Mutating a minibinder against septicolysin

The target is septicolysin.

Target sequence: MRLAEALILRADLDKSITDLKNRIVNNSLVQDGTKPAEDPERLFTELYAKIQELEDLIVRINSTNLAVKTDSGLSITSAIAKRDSLEKLHRILDAVSSHANTTVNRYSKTEILNVATVDIVALRKKIDKLAKERREIDVQIQAANWTNELV

Starting binder: SELVKKLDKKGLELLLAHVKREIKNFEEIVEEDPSEEGEEYGEREVKIVMPNYTYEDYKEFKKDAEERLKEM

Predicted starting complex, target first:
């Protein structure tokens, strides 16, 4: 099975487990003298099996993410961490740039001008570079997910 | 897209099947509850595999994967 297929299966197992939880809850209490529409014992047996399958799949996915390298030579785990770090930094710098630029464009009530203490042009250039780097590494992660086998 | 160019035939077939499923799921959610932000709801359930891509990106992947598979 390919790593991307395993990621899809993990999402499908989570959905199935939520569905089983709801069915068990709906069949856990009945009026005395009646029977539940579905046997809770059967539903619990299926739930425990799917929980074990999910646990085993998570271990295999994480093992694969550590073993497989992207085109840049980083493990998938390392590439994901780098992508997420670039995204976090991009959001922070974007917020700083937006605030400093908005403040420069507005007068103050005290007639004292507001001035930026950061180089807005340099920040914008850095923001664009971070966005490009994040996109490039994300393509590498996705290519690795769709082309590599689960261990 | 750049991703589509990097995949082998099996990878393209799997991606195409996945994006078709995602497109269908999004459209079904919007039809059931038009007042919801269906993309955000879809992101929570469906974008675990490809978290940084929009509904429009999925339609582009579908088109590009179909075109490339015809040439293979």
């Amino acid at each position: 099975m390919r790593l991307a297929e395993a990621l899809i299966l993990r999402a499908d197992l989570d959905k199935s487990i939520t569905d089983l939880k709801n069915r068990i809850v709906n069949n856990s209490l009945v009026q005395d003298g009646t029977k539940p529409a579905e046997d809770p014992e059967r539903l619990f047996t299926e739930l425990y099996a799917k929980i074990q399958e999910l646990e085993d799949l998570i271990v295999r996915i994480n093992s694969t993410n550590l073993a497989v390298k992207t085109d840049s030579g980083l493990s998938i785990t390392s590439a994901i961490a780098k992508r997420d770090s670039l995204e976090k930094l991009h959001r922070i710098l974007d917020a700083v740039s937006s605030h400093a630029n908005t403040t420069v464009n507005r007068y103050s009530k005290t007639e004292i001008l507001n001035v930026a203490t950061v180089d807005i042009v340099a920040l914008r250039k850095k923001i664009d570079k971070l966005a490009k780097e994040r996109r490039e590494i994300d393509v590498q992660i996705q290519a690795a997910n769709w082309t590599n086998e689960l261990v | 897209s750049e991703l589509v160019k990097k995949l082998d035939k099996k990878g393209l077939e799997l991606l195409l099947a996945h994006v078709k499923r995602e497109i269908k799921n999004f459209e079904e959610i919007v039809e059931e509850d038009p007042s919801e932000e269906g993309e955000e709801y879809g992101e929570r359930e469906v974008k675990i595999v490809m978290p940084n891509y929009t509904y429009e990106d999925y339609k582009e992947f579908k088109k590009d994967a179909e075109e490339r598979l015809k040439e293979m």

All structures and binding outcomes here are computer predictions rather than measurements.

1. What happens when the binder takes Lys10 to Asn and Val49 to Ile? Result: The variant is predicted to bind far worse than the starting binder, which remains the working design. Lys10, in helix 2, formed a salt bridge with the target's Glu149, while Val49, in a loop, rested against the target's Leu7 and Ile8. Losing the charge or adding bulk could be responsible, but the variant cannot be placed reliably enough to tell.

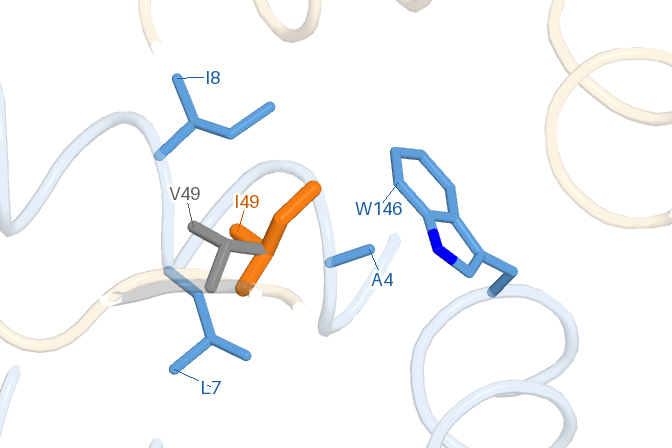
Val49 to Ile beside target Ala4, Leu7, Ile8 and Trp146, with the old side chain gray, the new one orange and target residues blue. Throughout, dashed lines are the polar contacts of just the one model drawn; only those that persist from model to model count as bonds in the text.

2. How does the binder fare with Glu2 to Met, Lys6 to Tyr and Tyr53 to Trp? Result: Predicted binding is about the same, and the mutations are not kept. In helix 1, Met2 loses touch with target Val139, while Tyr6 still covers Val139 and Ala143 but gives up lysine's salt bridge to Asp71. In the loop, Trp53 loses the hydrogen bond to target Asp138 and only grazes Gln142. These polar links seem dispensable in this combination.

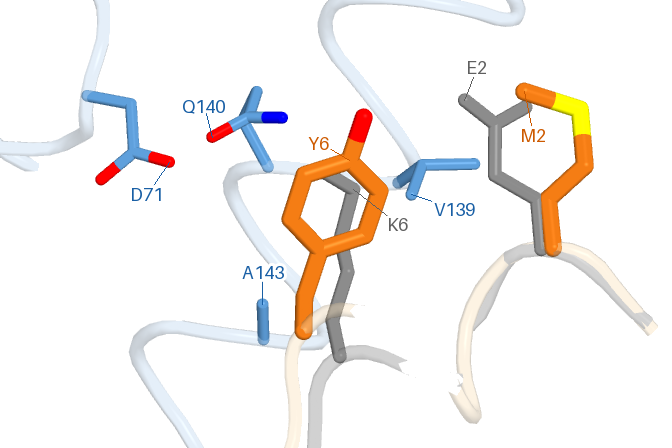
Lys6 to Tyr and Glu2 to Met, with target Asp71, Val139, Gln140 and Ala143.

3. What about Leu14 to Phe, Arg21 to Val and Ile48 to Leu? Result: This variant underperforms badly in silico, and its position on the target is uncertain. In helix 2, Leu14 lay against target Arg2, Glu5 and Trp146, and Arg21 paired with Asp12. Ile48, in helix 3, touched target Ala11. Valine cannot form a salt bridge and phenylalanine may crowd its site, but the effects cannot be separated.

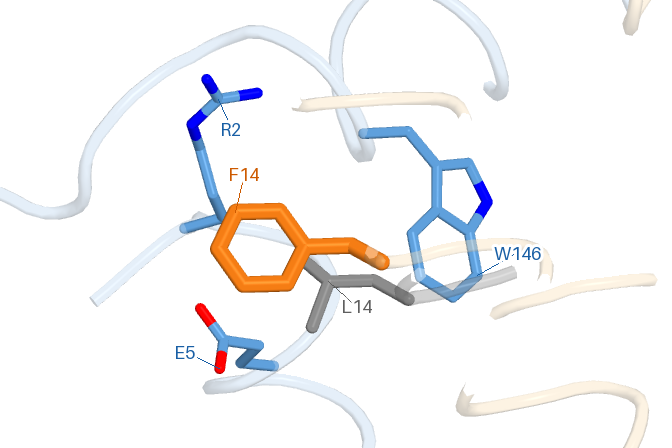
Leu14 to Phe, with target Arg2, Glu5 and Trp146.

4. What comes of Leu3 to Met with Met50 to Trp? Result: The pair is predicted to bind much worse, with no dependable binding arrangement. Leu3, in helix 1, sat against target Gln142 and Ala143, and the loop residue Met50 against Gln142 and Trp146. Both replacements are hydrophobic, so shape may be the difficulty, particularly where a rigid indole replaces flexible methionine.

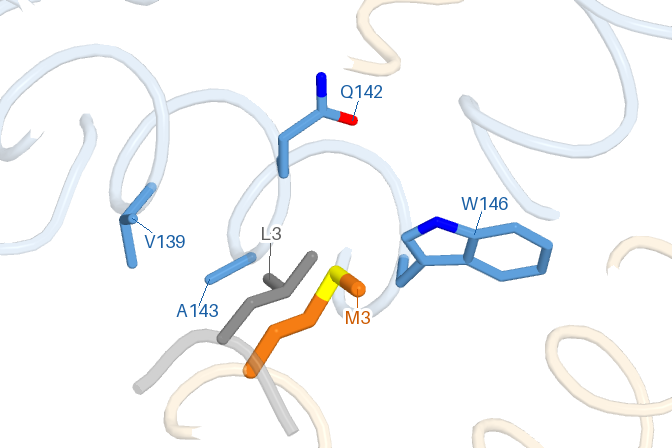
Leu3 to Met, with target Val139, Gln142, Ala143 and Trp146.

5. How do Leu3 to Val and Lys10 to Tyr compare with the working design? Result: They underperform by a wide margin in silico and leave the binder's placement unresolved. Valine is shorter than leucine and may not reach target Gln142 and Ala143. Tyrosine removes a positive charge near the target's Arg2, but also forfeits the salt bridge to Glu149.

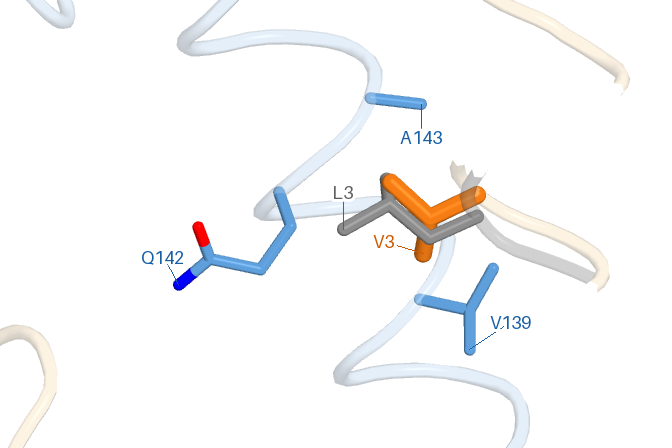
Leu3 to Val, overlaid on the earlier design's pose, with target Val139, Gln142 and Ala143.

6. What follows from Ile48 to Val and Tyr53 to Phe? Result: Far worse binding is predicted, and no trustworthy complex emerges. Valine shortens the side chain that met target Ala11, and phenylalanine lacks the hydroxyl for bonding to Asp138. Variant 2 also lost that bond without an overall penalty, so its loss alone is an incomplete explanation.

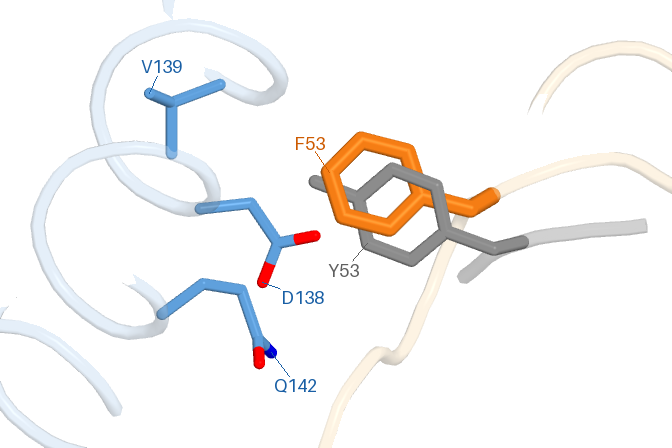
Tyr53 to Phe, with target Asp138, Val139 and Gln142.

7. Suppose the mutations are Leu3 to Phe and Leu14 to Phe: what then? Result: The variant heavily underperforms in silico. The leucines met target Ala143 and Trp146, respectively, along with neighboring residues. Aromatic rings may be too bulky for those places, though the modelled complex is too uncertain to show a clash.

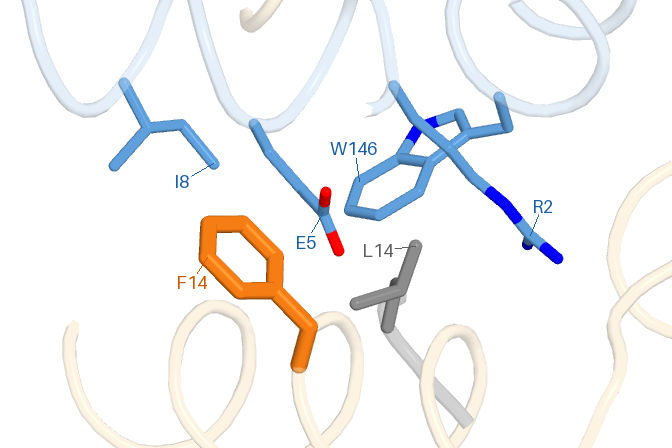
Leu14 to Phe, with target Arg2, Glu5, Ile8 and Trp146.

8. What is the effect of Glu2 to Asp, Leu14 to Glu and Tyr53 to Val? Result: The binder is predicted to bind far worse and finds no clear seat. Glu14 would bring a negative charge to target Trp146 and the like-charged Glu5. Asp2 has less reach toward target Val139, and Val53 lacks the ring that lay against Asp138 and Gln142. Any of these could contribute.

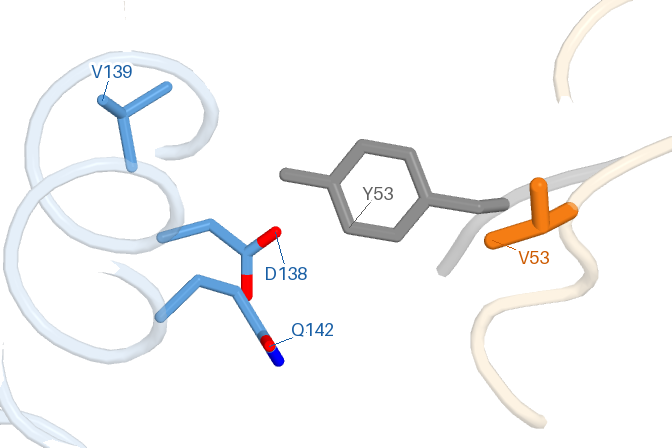
Tyr53 to Val, overlaid on the earlier design's pose, with target Asp138, Val139 and Gln142.

9. Where do Leu3 to Lys and Leu14 to Met leave the binder? Result: It underperforms sharply in silico, without a reliable docking position. Lysine brings charge to where leucine covered target Ala143, and methionine trades a branched shape for a flexible chain beside Trp146. Both sites may prefer leucine's compact, nonpolar form.

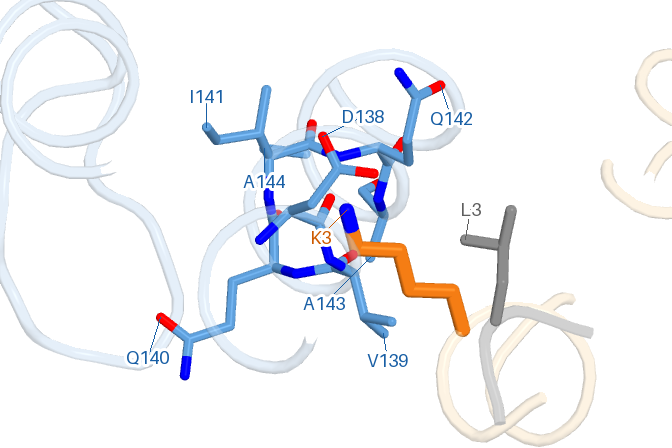
Leu3 to Lys, overlaid on the earlier design's pose, with target residues Asp138 through Ala144.

10. What do Lys10 to Glu and Thr54 to Gly do? Result: Predicted binding is much worse, and the new contacts cannot be read with confidence. Glutamate might complement target Arg2, but it would also face Glu149, formerly lysine's partner. Thr54 had no lasting contact with the target, although glycine could loosen the binder loop that holds Tyr53.

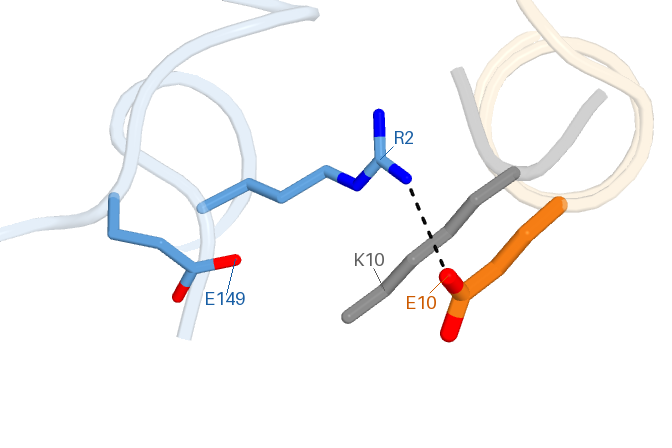
Lys10 to Glu, with target Arg2 and Glu149.

11. And Val49 to Trp together with Tyr53 to Ser? Result: In silico, the variant greatly underperforms, and where it sits is unclear. Val49 fitted against target Leu7 and Ile8 while its backbone hydrogen-bonded to Gln142. Tryptophan may overfill that space, and serine may leave a gap where tyrosine covered target Asp138 and Gln142.

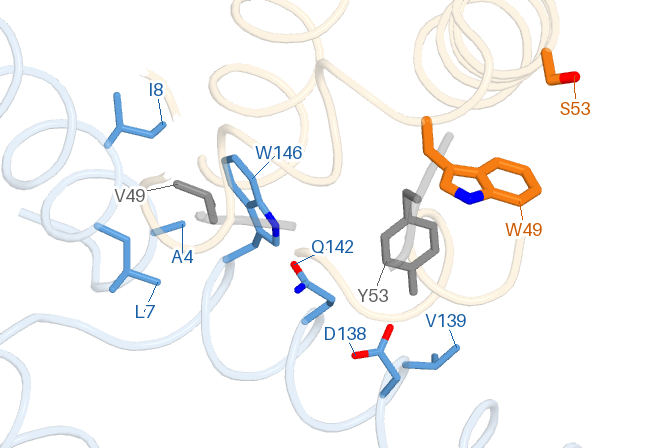
Val49 to Trp and Tyr53 to Ser, overlaid on the earlier design's pose, with target Ala4, Leu7, Ile8, Asp138, Val139, Gln142 and Trp146.

12. What happens with Arg21 to Lys, Val46 to Leu and Thr54 to Asn? Result: The variant is predicted to bind far better and becomes the working design, carrying all three mutations forward. Lys21 only brushes target Asp12, where arginine made a salt bridge. Positions 46, in helix 3, and 54, in a loop, make no persistent target contact before or after. Elsewhere, binder Glu45 gains a salt bridge to target Lys15, while Val49 loses its contact with Leu7 and its backbone bond to Gln142. Helix 3 may have resettled, but these contacts do not account for so large a gain.

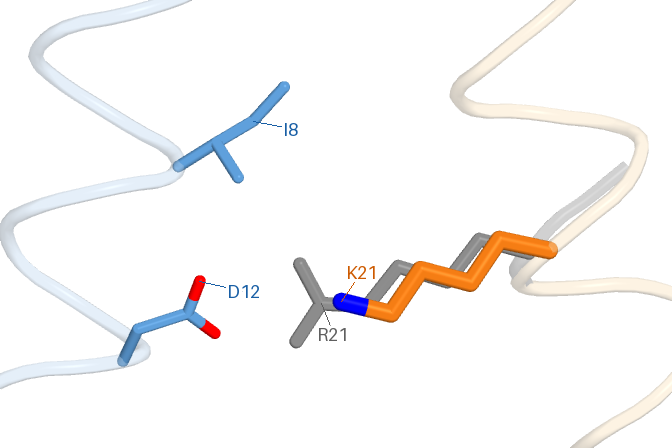
Arg21 to Lys, with target Ile8 and Asp12.

13. How does this design respond to Leu3 to Phe, Asp8 to Asn and Lys10 to Glu? Result: It is predicted to bind much worse, and its placement becomes doubtful. Asp8, in the loop after helix 1, formed a salt bridge with target Arg2 that neutral asparagine cannot keep. Glu10 might offer Arg2 another partner, but any such benefit is not enough in this combination, which also puts a ring by target Ala143.

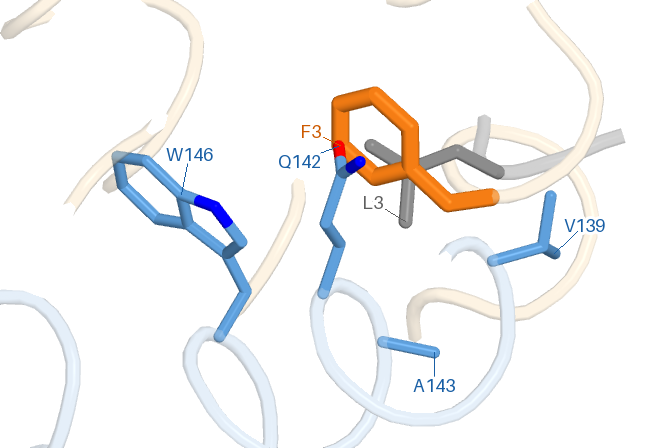
Leu3 to Phe, with target Val139, Gln142, Ala143 and Trp146.

14. What about Leu3 to Arg, Leu14 to Val and Ile48 to Met? Result: These underperform the working design severely in silico, giving no credible complex. Ile48 now only skimmed target Ala11 and Lys15, so the better-engaged leucines are the likelier cause. Arginine adds bulk and charge by target Ala143, and valine may fall short of Trp146.

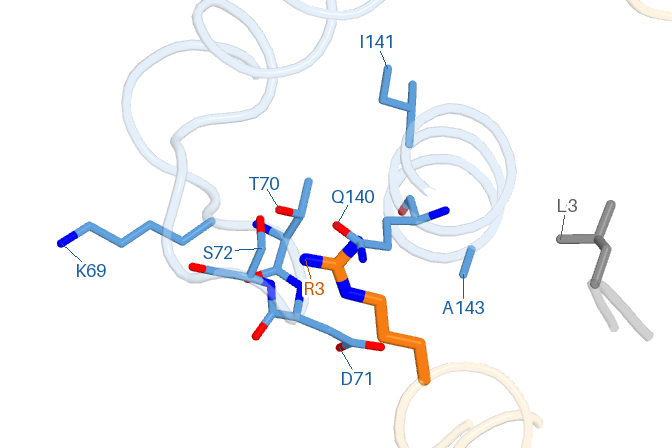
Leu3 to Arg, overlaid on the earlier design's pose, with target Lys69, Thr70, Asp71, Ser72, Gln140, Ile141 and Ala143.

15. What do His18 to Val, Glu45 to Trp and Tyr53 to Asn bring? Result: They are predicted to bind far worse. Val18, in helix 2, keeps histidine's contacts with target Ile8 and Trp146. Trp45 leans on target Lys15 but cannot make glutamate's salt bridge. Asn53 hydrogen-bonds to target Gln142 but abandons Asp138. The lost charge pair and the smaller side chain at 53 are plausible causes.

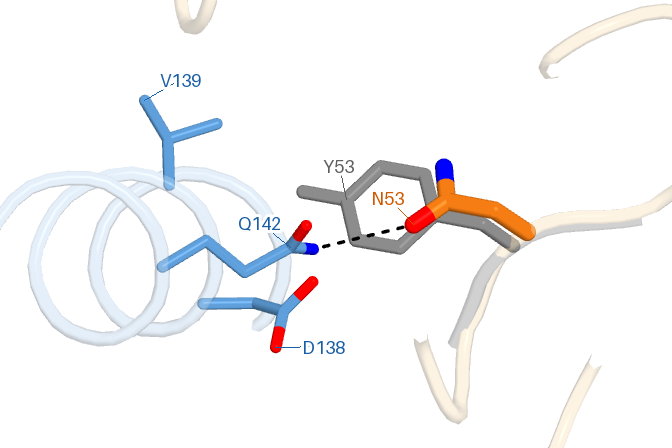
Tyr53 to Asn, with target Asp138, Val139 and Gln142.

16. How does the binder fare with Leu14 to Phe, Leu15 to Glu and Glu45 to Arg? Result: It underperforms markedly in silico, with no settled position. Both leucines in helix 2 lay against target Trp146, which would now face extra bulk and a carboxylate. Arg45 would probably repel target Lys15, which glutamate attracted.

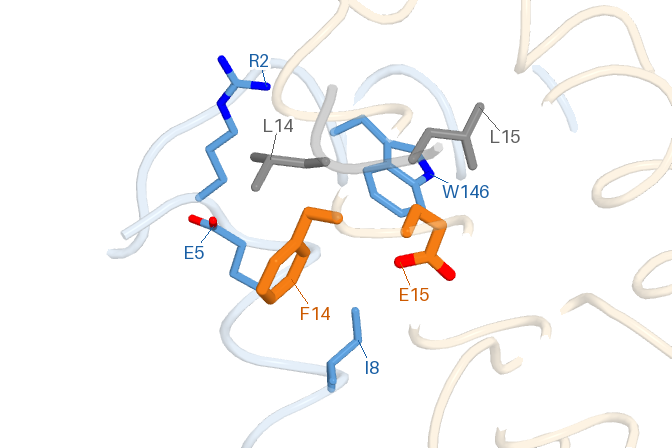
Leu14 to Phe and Leu15 to Glu, with target Arg2, Glu5, Ile8 and Trp146.

17. What comes of Glu22 to Gln and Glu39 to Ile? Result: The variant outperforms the working design in silico, and both mutations are kept. Neither position, in helices 2 and 3 respectively, holds a contact with the target before or after, though binder Val49 again touches target Leu7. Removing two negative charges may act indirectly through the binder's fold, but the contacts offer little explanation.

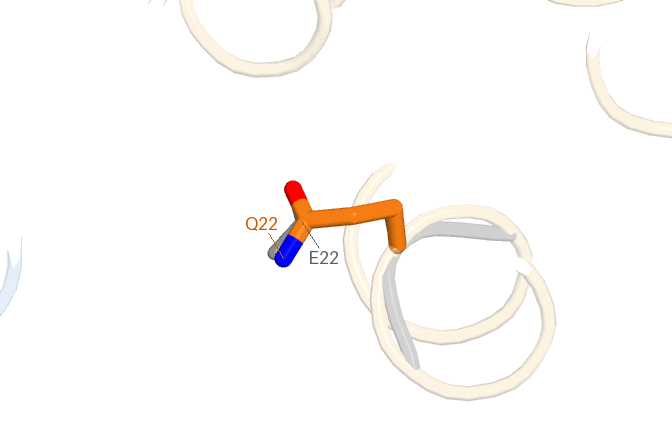
Glu22 to Gln, with no target residue near enough to be drawn.

Variant 17 is the best overall and is predicted to bind far better than the start. It carries Arg21 to Lys, Glu22 to Gln, Glu39 to Ile, Val46 to Leu and Thr54 to Asn.

Final binder: SELVKKLDKKGLELLLAHVKKQIKNFEEIVEEDPSEEGIEYGERELKIVMPNYNYEDYKEFKKDAEERLKEM

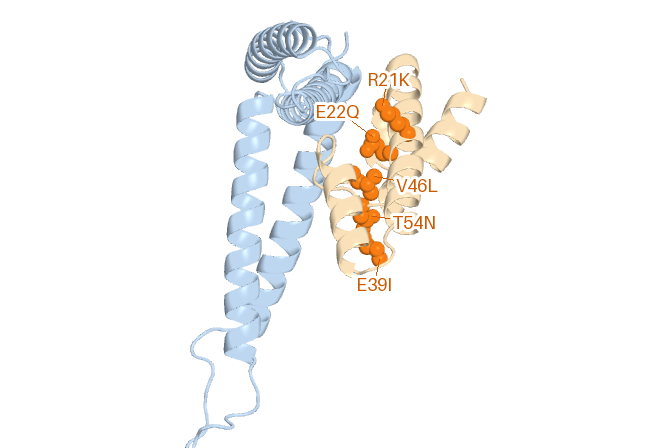
The whole final complex, with the target pale blue, the binder pale orange and side chains that differ from the start as orange spheres.

What does this target want from a binder? The predictions favor a nonpolar core, with binder Leu7, Leu14, Leu15 and Met50 joining His18 around target Trp146, Leu3 against Gln142 and Ala143, and a small Val49 against Leu7 and Ile8. Position 53 appears to need a large aromatic with a polar group, and in the final model Tyr53 and Asn52 both hydrogen-bond to target Asp138. Around this core they favor complementary charges: binder Asp8 for target Arg2, Lys10 for Glu149, Glu45 for Lys15 and, less strictly, Lys6 for Asp71.

The predictions argue against resizing or charging Leu3 and Leu14, replacing Lys10, enlarging Val49 or Met50, and shrinking Tyr53, although no mutation was tested alone. The predicted gains come from leaving that core intact and changing residues at the edge of the interface or away from it.